Scientist: The target is an HTH araC/xylS-type domain-containing protein from Paenibacillus, possibly just one domain of it: MTANHLSYVFKTQLGVTIHNYLKHVRIEQAKLRIFQGSQNLTEIAEDVGFSSIHLFSRTFKANVGVMPSKFAAIDSTSINK

The starting binder is an antibody Fv: VH: EVQLQQSGAELVKPGSSVKISCKTSGDFSIFYYMNWVKQSHGKSLEWIGNIDPGSGSTRYNQKFKGKATLTVDKSSSTAYIQLNSLTSEDSAVYYCARSASGLFFPPLGLFSYWGQGTTLTVSS VL: DIVMTQSPASLSASVGDTVTITCRASEFIRKRLTWYQQKQGGSPQLLVYAANILADAVPSRFSGSGSGTQFSLKINRLQPEDFGTYYCQHDKDGITAFGGGTKLEIK

Co-folded model of the target and the binder:
């Protein structure tokens, strides 16, 4: 089974490519690390598996709708729970 | 980059139905909510409801229950709104707009990505 | 249902003016308040979220404030590109409602 065939089967059965699913997982981990508050955004990008802060920021915005720095500015206690 | 492309303008007769499409560029079929918004007379915005493309789960503004039905086609990354029993009061611009979803942080219900709008005219 | 009341419904102002638009929620919404700008012929665009956080590429002459039920959008030193319609929105409990809009016109 080739990598292209595995990707095809993954997409047809799950409705998303393996690469986009991985991006989603990385972005969800980034959100958690942002709220933990112990790392800067460059550290977070590297730790969740992005090769650059630029790629992280673009992917984050595409999935979340705002840049990571703007997301980090949210006081979660003032909008949540 | 995320882009939302809506189907073209519709001119229809009272009592008919219409289905408006919203296609997402990119592969985000399970990780956002697709929202629909009605704009009458170029001013008031009304949220119609949203759909989770992954599960097909919907939430509606009570005002639009029975009027609107939201669906998705995962294979084409396309969301739809169907409007039934059309009257002149349904004449408006209809927008699709995305908001984030996720597992580890409560979603923000802000709409960062909007379609270009679809004008619906219901005329006898 | 949470009703969002915007005021004023319309406002005439000159380039260089400072204006303030208000939005009141009928129930406590913390800071779950978003502002959109819609220019003539375009779709609404995200302007401010979480009451006071500017969206990407929004000029610093815009500012949002408020919490609970009372919110404001302030625009300093109006520019020609700022004229259009502004909407507030809440998203509490997964339900969305918009204010009635404020049309900002050139005087």
């Amino acid at each position: 089974m080739t990598a292209n065939h595995l990707s095809y089967v993954f997409k047809t059965q799950l409705g998303v490519t393996i690469h986009n699913y991985l991006k989603h997982v990385r972005i969800e981990q980034a959100k958690l690390r942002i709220f933990q508050g112990s790392q800067n955004l460059t550290e977070i990008a590297e730790d969740v598996g992005f090769s650059s802060i630029h790629l992280f920021s673009r992917t984050f915005k595409a999935n979340v709708g705002v840049m990571p720095s703007k997301f980090a500015a949210i006081d979660s206690t003032s909008i949540n729970k | 980059e995320v882009q939302l492309q809506q189907s073209g303008a519709e001119l229809v007769k009272p009592g008919s139905s219409v289905k408006i499409s919203c296609k997402t560029s990119g592969d985000f079929s399970i990780f956002y909510y697709m929202n629909w918004v009605k704009q009458s007379h170029g001013k008031s915005l009304e949220w119609i409801g949203n759909i989770d493309p992954g599960s097909g789960s919907t939430r509606y503004n009570q005002k639009f229950k029975g009027k609107a039905t939201l669906t998705v086609d995962k294979s084409s990354s396309t969301a739809y709104i169907q409007l039934n029993s059309l009257t002149s009061e349904d004449s408006a611009v209809y927008y699709c707009a995305r908001s984030a979803s996720g597992l580890f942080f409560p979603p923000l219900g802000l709409f960062s990505y909007w379609g270009q709008g679809t004008t619906l005219t219901v005329s006898s | 249902d949470i009703v969002m009341t915007q005021s004023p419904a319309s406002l005439s102002a000159s380039v260089g003016d400072t204006v303030t638009i208000t939005c009141r929620a009928s129930e406590f919404i913390r800071k779950r308040l978003t502002w959109y700008q819609q220019k003539q012929g375009g779709s609404p665009q995200l302007l401010v979220y979480a009451a006071n956080i500017l969206a990407d590429a929004v000029p610093s002459r815009f500012s949002g404030s408020g919490s609970g039920t009372q919110f404001s959008l302030k625009i300093n030193r109006l520019q020609p590109e700022d004229f259009g319609t502004y909407y507030c929105q809440h998203d509490k409990d997964g339900i969305t409602a918009f204010g009635g809009g404020t049309k900002l016109e050139i005087k």

Where does it sit?

Colleague: On a mostly helical surface. The heavy chain reaches Asn20 to Phe35, both chains meet Lys61 to Ile74, and the light chain holds the tail, Ser78 to Lys81. Binder residues carry H: or L:, target residues have no prefix, and numbering is sequential along each chain. Every structure and verdict on binding here is computed, not measured.

Scientist: What happens with H:Phe104→Met, H:Leu110→Ala, H:Tyr113→Phe and L:Tyr49→Arg?

Colleague: In CDR-H3, H:Phe104 lies against Glu28, H:Leu110 grazes Val66, and H:Tyr113 hydrogen-bonds to the Lys61 backbone. Framework residue L:Tyr49 covers Val66, Lys70 and Ile74. The mutant is expected to hurt badly, and no reliable pose emerges. Putting a charge beside valine and isoleucine may be costly, though any of the edits could contribute.

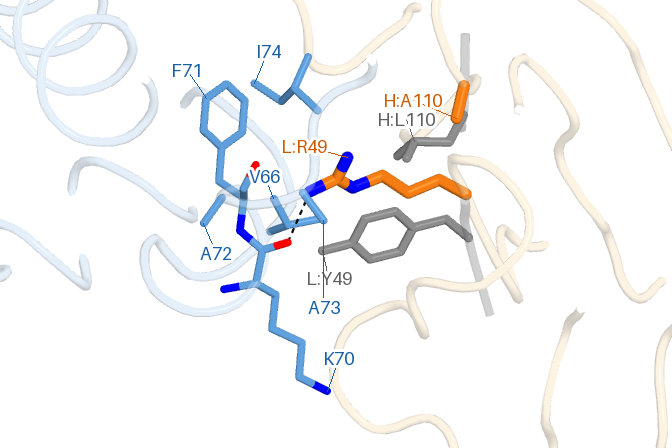
L:Tyr49→Arg and H:Leu110→Ala near Val66, Lys70 and Ile74, with old side chains gray, new ones orange and target residues blue. Here and below, any dashes link polar atoms that lie close in one sampled model; the text follows the consensus of the predictions, so the two can differ.

Scientist: And L:Lys31→Thr with L:Asp56→Tyr?

Colleague: L:Lys31 in CDR-L1 pairs backbones with Ser78, while L:Asp56 in CDR-L2 forms a salt bridge with Lys61. These edits are expected to hurt greatly. The placement becomes uncertain, perhaps because tyrosine cannot supply the negative charge.

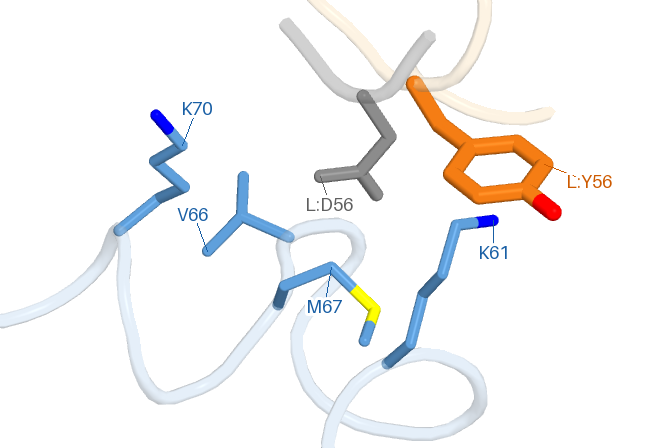
L:Asp56→Tyr near Lys61 and Met67.

Scientist: How about H:Phe104→Tyr and H:Pro106→Glu?

Colleague: H:Phe104 meets Glu28 through both packing and a backbone hydrogen bond, and H:Pro106 only brushes Asn80. This pair is expected to make little difference, so the starting design remains the incumbent. The pose shifts, H:Tyr104 settles on Leu32, and H:Glu106 bonds to Ser78. H:Phe105 leaves Phe35, so gains and losses may cancel.

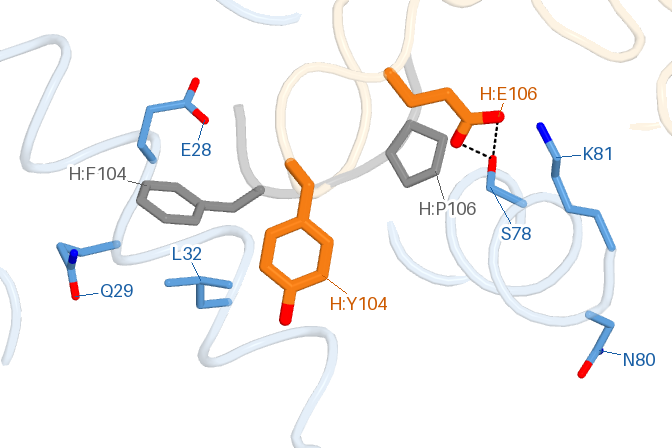
H:Phe104→Tyr and H:Pro106→Glu with Glu28, Leu32 and Ser78.

Scientist: Take H:Asp27→Asn, H:Arg98→Lys, H:Ala100→Pro and H:Gly102→Pro.

Colleague: H:Asp27 in CDR-H1 contacts Asn20, H:Arg98 bonds to the Ala62 backbone, H:Ala100 rests on Val64, and H:Gly102 skims Glu28 and Lys31. The set is expected to hurt, and it has no dependable pose. Prolines restrict the backbone and might distort CDR-H3.

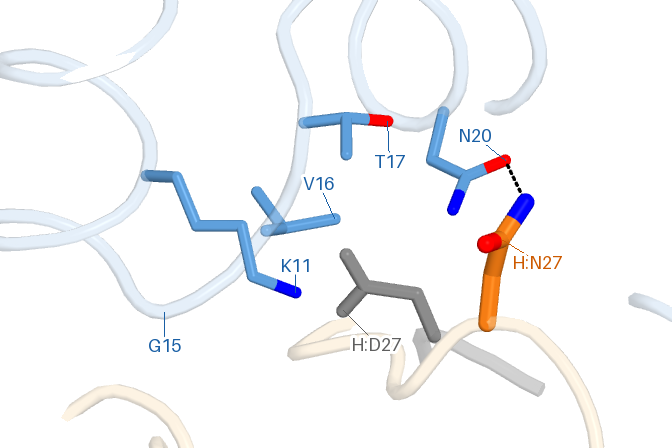
H:Asp27→Asn near Val16 and Asn20.

Scientist: What do H:Arg98→Met and H:Tyr113→Leu do?

Colleague: The original residues hydrogen-bond to the backbones of Ala62 and Lys61, respectively. Replacing both is expected to hurt severely. No clear pose remains, plausibly because neither new side chain can donate a hydrogen bond to that helix end.

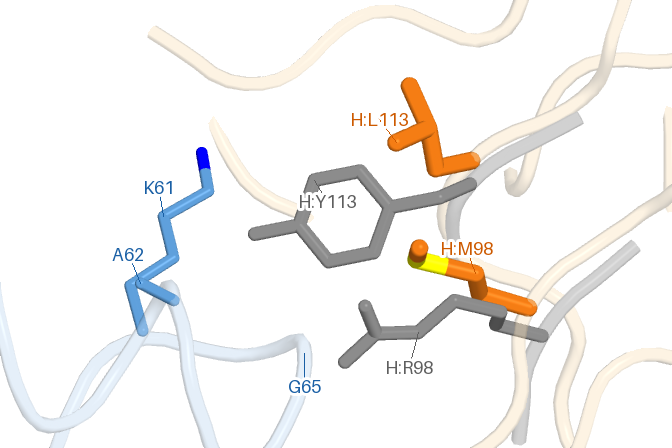
H:Arg98→Met and H:Tyr113→Leu beside Lys61, Ala62 and Gly65.

Scientist: And H:Ser101→Asn with H:Leu110→Phe?

Colleague: Both start with glancing contacts, H:Ser101 at Glu28 and Lys31, and H:Leu110 at Val66. The mutant is expected to help and becomes the incumbent. H:Phe110 packs against Val66 and H:Phe105 gains Leu32, although L:Lys31 loses its backbone bond to Ser78. H:Asn101 stays peripheral. Fuller hydrophobic packing is a likely reason, but the edits are not separated.

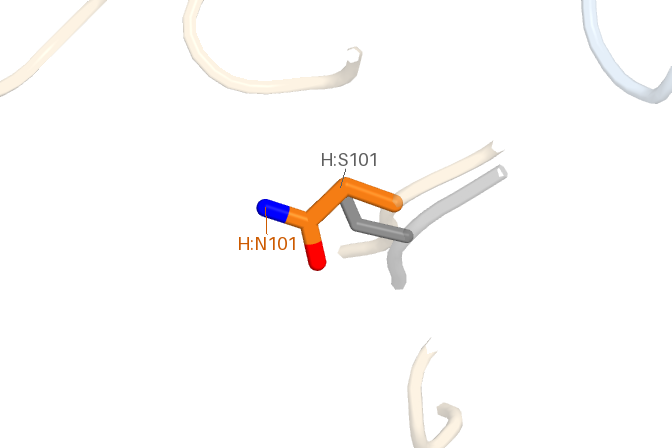
H:Ser101→Asn, with no target residue close enough to be drawn.

Scientist: From there, what about H:Asn101→Asp, H:Pro106→Tyr, H:Ser112→Ala and H:Tyr113→Asp?

Colleague: H:Asn101 is barely in contact and H:Pro106 has no steady partner. H:Ser112 and H:Tyr113 bond to the backbones of Gly65 and Lys61. Together the edits are expected to hurt a great deal, with no trustworthy placement. Removing both hydroxyls may loosen the base of CDR-H3 from the target.

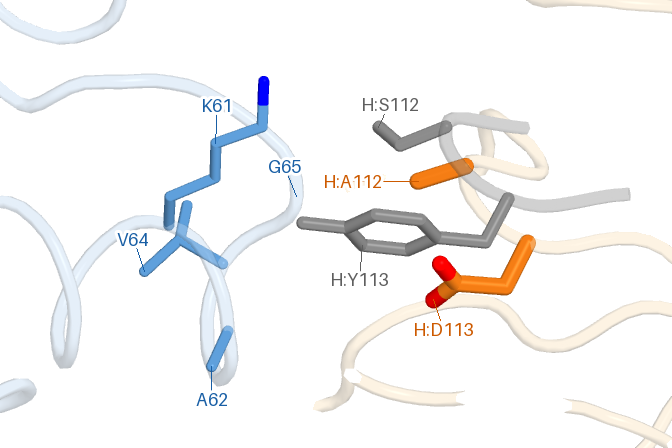
H:Ser112→Ala and H:Tyr113→Asp near Lys61 and Gly65.

Scientist: Consider H:Phe31→Thr, H:Phe110→Tyr, L:Arg30→Trp and L:Asp56→Met.

Colleague: H:Phe31 sits on Tyr21 and His24, and H:Phe110 on Val66. L:Arg30 bonds to the Lys81 backbone, and L:Asp56 pairs with Lys61. This combination is expected to hurt heavily, and the pose is unresolved. Several separate anchors change at once, so none can be singled out.

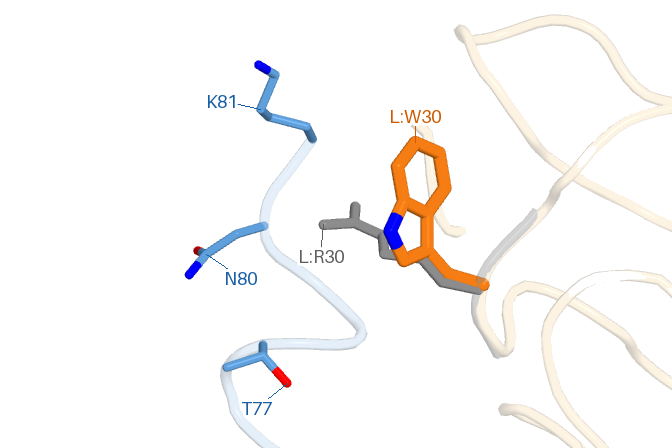
L:Arg30→Trp, laid onto the earlier design's pose, near Thr77, Asn80 and Lys81.

Scientist: How do H:Tyr32→Asn, H:Tyr33→Thr, H:Asn101→Asp and L:Tyr49→Trp fare?

Colleague: Neither CDR-H1 tyrosine holds a steady contact, and H:Asn101 skims His24, Glu28 and Lys31. L:Tyr49 covers Val66, Lys70 and Ile74 and bonds to the Lys70 backbone. The mutant is expected to help, and all four edits pass into the incumbent. H:Asn32 bonds to the Asn63 backbone, and L:Trp49 packs on Val66, Phe71 and Ile74, while H:Thr33 and H:Asp101 add little direct contact. The new bond and hydrophobic cover may outweigh the bonds lost at Gly65 and Lys70.

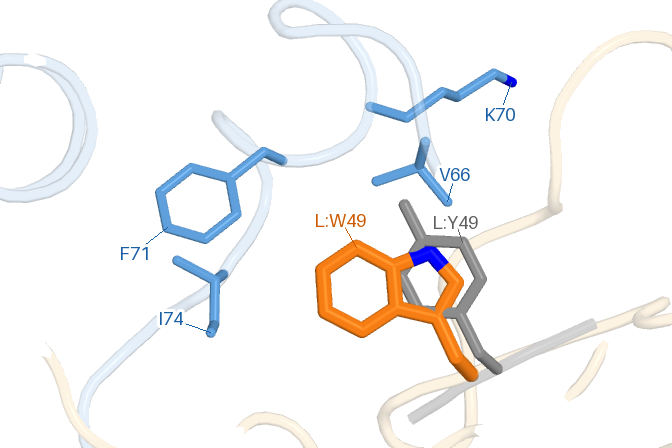
L:Tyr49→Trp among Val66, Lys70, Phe71 and Ile74.

Scientist: What about L:Lys31→Gln and L:Asp93→Asn?

Colleague: L:Lys31 now leans on Thr77, and L:Asp93 in CDR-L3 grazes Asn80. The pair is expected to hurt sharply. Yet L:Gln31 gains hydrogen bonds to Ser78, while L:Asn93 has no steady partner and H:Phe104 loses Gln29. These contacts do not explain so large a drop.

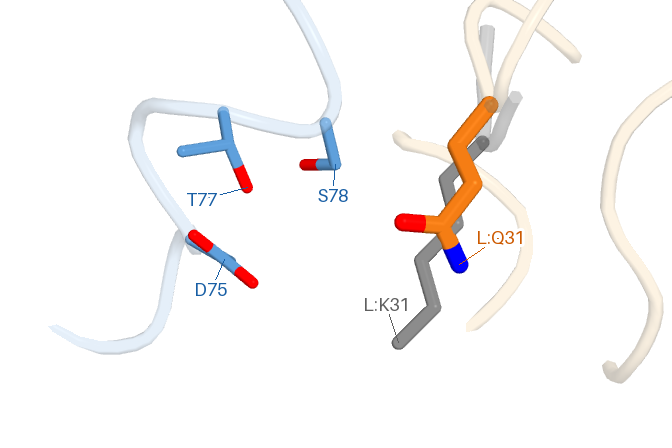
L:Lys31→Gln near Asp75, Thr77 and Ser78.

Scientist: And H:Phe31→Gln with H:Phe104→Trp?

Colleague: H:Phe31 packs against Val16, Tyr21 and His24, and H:Phe104 against Val25, Glu28, Gln29 and Leu32. Changing them is expected to hurt badly, and no convincing pose appears. Glutamine gives up aromatic packing, and tryptophan may be too bulky where tyrosine was tolerated.

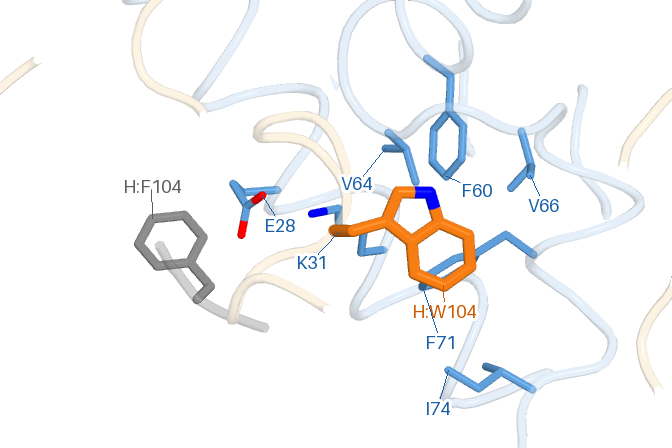
H:Phe104→Trp, laid onto the earlier design's pose, near Glu28, Lys31 and Phe71.

Scientist: What follows from H:Asp27→Gln and H:Ser112→Trp?

Colleague: H:Asp27 hydrogen-bonds to Asn20, and H:Ser112 rests on Gly65. The edits are expected to hurt. H:Gln27 only brushes Asn20 and Lys23. H:Trp112 spreads over Asn63, Val64 and Gly65, but H:Ala100 loses Val64 and H:Tyr113 loses its Lys61 bond. The large ring may be displacing its neighbors.

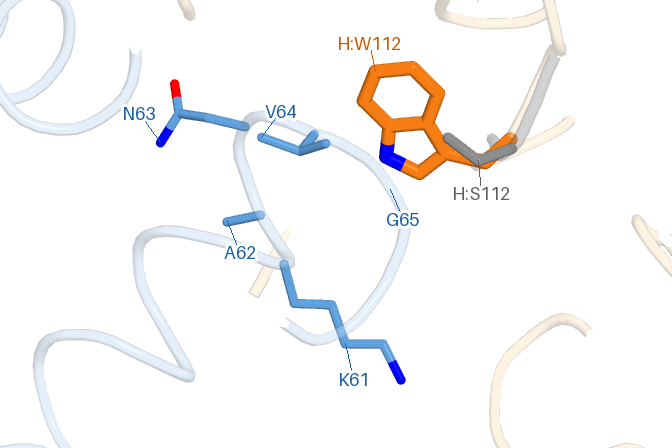
H:Ser112→Trp beside Asn63, Val64 and Gly65.

Scientist: How about H:Phe104→Tyr with L:Leu54→Gln?

Colleague: H:Phe104 spans the helix from Val25 to Leu32, and L:Leu54 hardly reaches Lys70. This mutant is expected to leave binding about the same, and the incumbent stays. H:Tyr104 keeps the backbone bond to Glu28 and packs on Glu28 and Leu32, while L:Gln54 remains marginal. A six-membered ring seems to serve at H:104 with or without a hydroxyl.

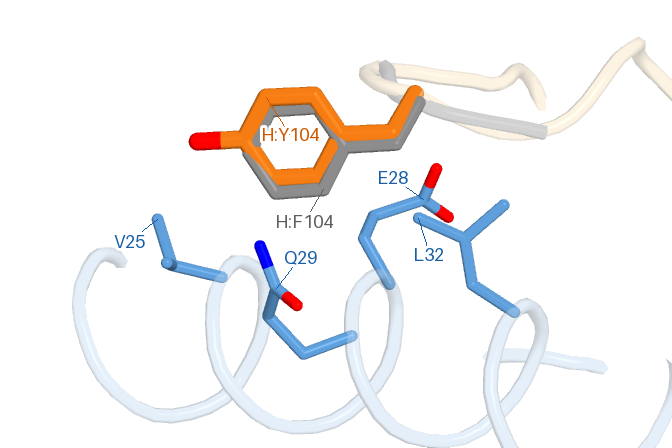
H:Phe104→Tyr along Val25, Glu28, Gln29 and Leu32.

Scientist: And H:Gly102→Gln with L:Asp93→Arg?

Colleague: H:Gly102 just touches Glu28, and L:Asp93 just touches Asn80. The pair is expected to hurt greatly, leaving the placement in doubt. Such light contacts explain little, though glycine may allow a loop shape that other residues resist.

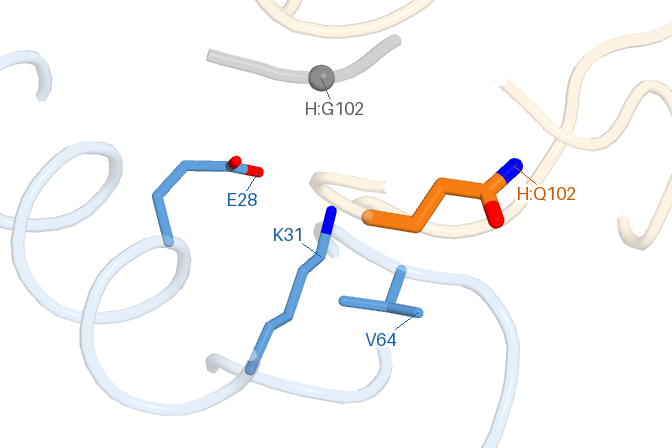
H:Gly102→Gln, laid onto the earlier design's pose, near Glu28, Lys31 and Val64.

Scientist: What do H:Asp27→Gly and H:Phe105→Trp do?

Colleague: H:Asp27 bonds to Asn20. H:Phe105 nestles among the target's Lys31, Leu32, Phe35, Phe71, Ile74 and Ile79. Swapping them is expected to hurt severely, with no reliable pose. Tryptophan could overfill that largely hydrophobic pocket, and glycine may loosen CDR-H1.

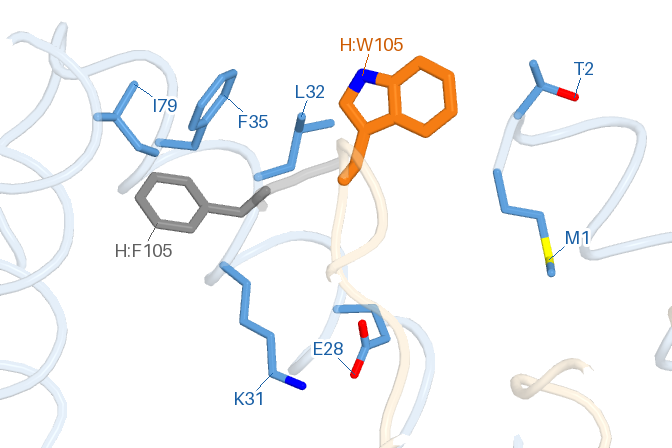
H:Phe105→Trp near Lys31, Leu32, Phe35 and Ile79.

Scientist: Take H:Gly102→Arg, H:Leu103→Met, H:Ser112→Tyr and L:Asp56→Asn.

Colleague: H:Gly102 grazes Glu28, H:Leu103 bonds to it through the backbone, and H:Ser112 lies on Gly65. L:Asp56 holds Lys61 by charge and the Met67 backbone by a hydrogen bond. These edits are expected to hurt heavily, and the pose is again uncertain. Asparagine keeps the shape of aspartate but cannot form its salt bridge, and added bulk in CDR-H3 may compound the loss.

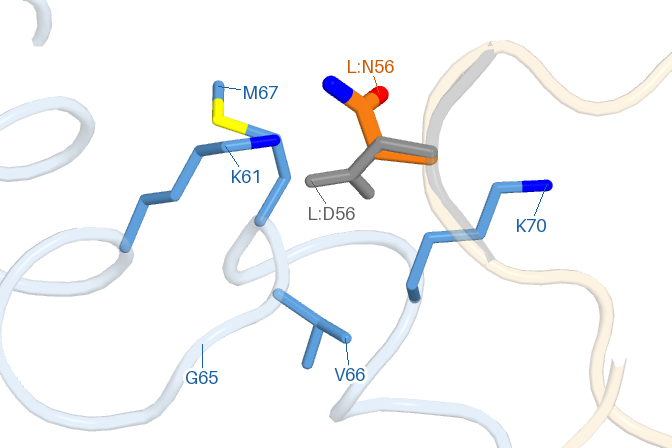
L:Asp56→Asn, laid onto the earlier design's pose, near Lys61, Val66 and Met67.

Scientist: What about H:Arg98→Asp and L:Asp93→Arg?

Colleague: H:Arg98 bonds to the Ala62 backbone, and L:Asp93 sits at the fringe by Asn80. The two reversals of charge are expected to hurt. Neither new residue finds a steady partner, and H:Asp27 trades packing on Asn20 for a salt bridge with Lys11. Aspartate cannot donate a hydrogen bond to a backbone carbonyl, which may account for some of the loss.

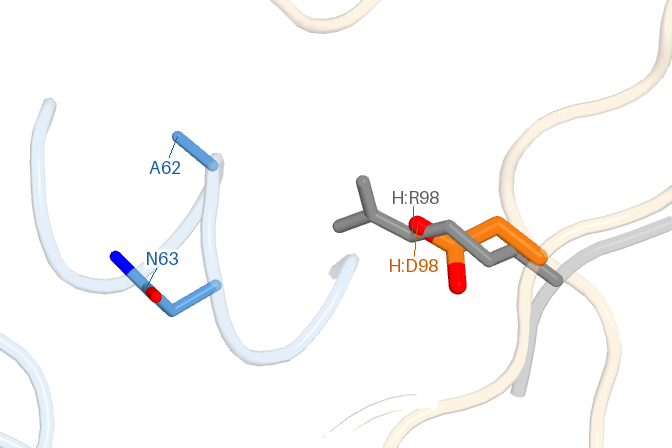
H:Arg98→Asp near Ala62 and Asn63.

Scientist: And H:Pro106→Ser with L:Trp49→Ile?

Colleague: H:Pro106 rests on Ile79, and L:Trp49 covers Val66, Phe71 and Ile74. The mutant is expected to help and takes over as the incumbent. H:Ser106 has no steady contact, and L:Ile49 keeps only Ile74. Elsewhere, H:Phe28 gains Val16, H:Ser29 gains His24, and H:Asn32 moves its bond to the Asn63 side chain. The edited positions touch less, so the benefit may come from letting the Fv settle differently.

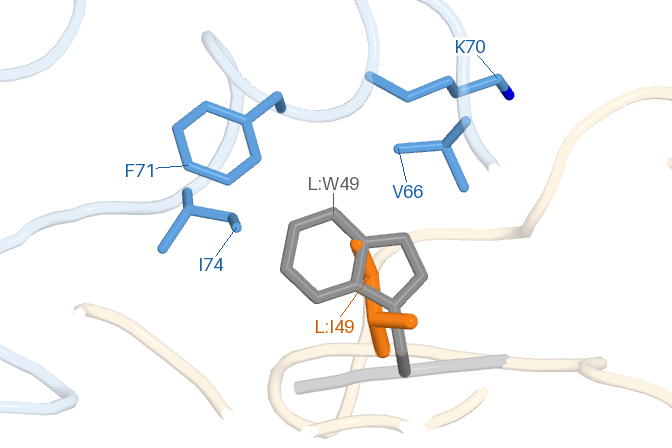
L:Trp49→Ile near Val66, Phe71 and Ile74.

Scientist: Which design comes out best overall?

Colleague: That one, which is predicted to bind far better than the start, with moderate confidence in its interface. Its net edits are H:Tyr32→Asn, H:Tyr33→Thr, H:Ser101→Asp, H:Pro106→Ser, H:Leu110→Phe and L:Tyr49→Ile.

Its sequence is: VH: EVQLQQSGAELVKPGSSVKISCKTSGDFSIFNTMNWVKQSHGKSLEWIGNIDPGSGSTRYNQKFKGKATLTVDKSSSTAYIQLNSLTSEDSAVYYCARSADGLFFSPLGFFSYWGQGTTLTVSS VL: DIVMTQSPASLSASVGDTVTITCRASEFIRKRLTWYQQKQGGSPQLLVIAANILADAVPSRFSGSGSGTQFSLKINRLQPEDFGTYYCQHDKDGITAFGGGTKLEIK

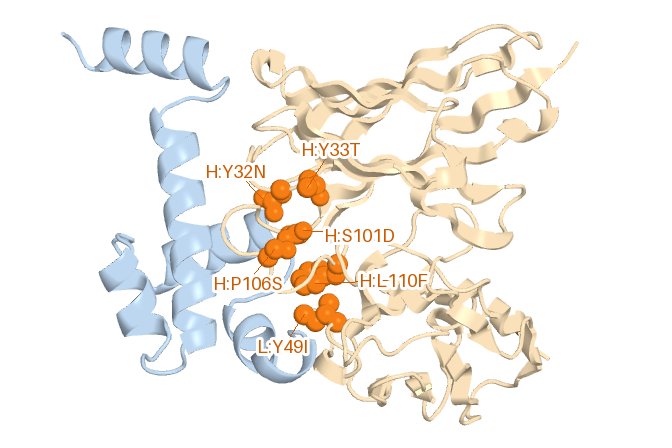
The whole final complex, with the target pale blue, the binder pale orange and side chains that differ from the start as orange spheres.

Scientist: So what does this target want from a binder?

Colleague: The predictions favor hydrophobic contacts framed by polar anchors, though edits came in groups and single positions are judged by inference. Phenylalanine suits H:31 against Tyr21 and His24, and H:105 against Leu32 and Phe35. H:104 takes phenylalanine or tyrosine near Glu28. L:49 favors an uncharged, hydrophobic side chain on Ile74, and it need not be aromatic.

Around the helix end from Lys61 to Gly65, the predictions favor hydrogen-bond donors, namely H:Asn32, H:Arg98, a small H:Ser112 and H:Tyr113. L:Asp56 supplies the negative charge for Lys61, and H:Asp27 ends up paired with Lys23. L:Arg30, L:Lys31 and L:Arg32 hold the backbone of the target's tail.

They weigh against removing those anchors, replacing H:Gly102 or L:Asp93, putting arginine at L:49, and crowding H:104, H:105 or H:112 with tryptophan.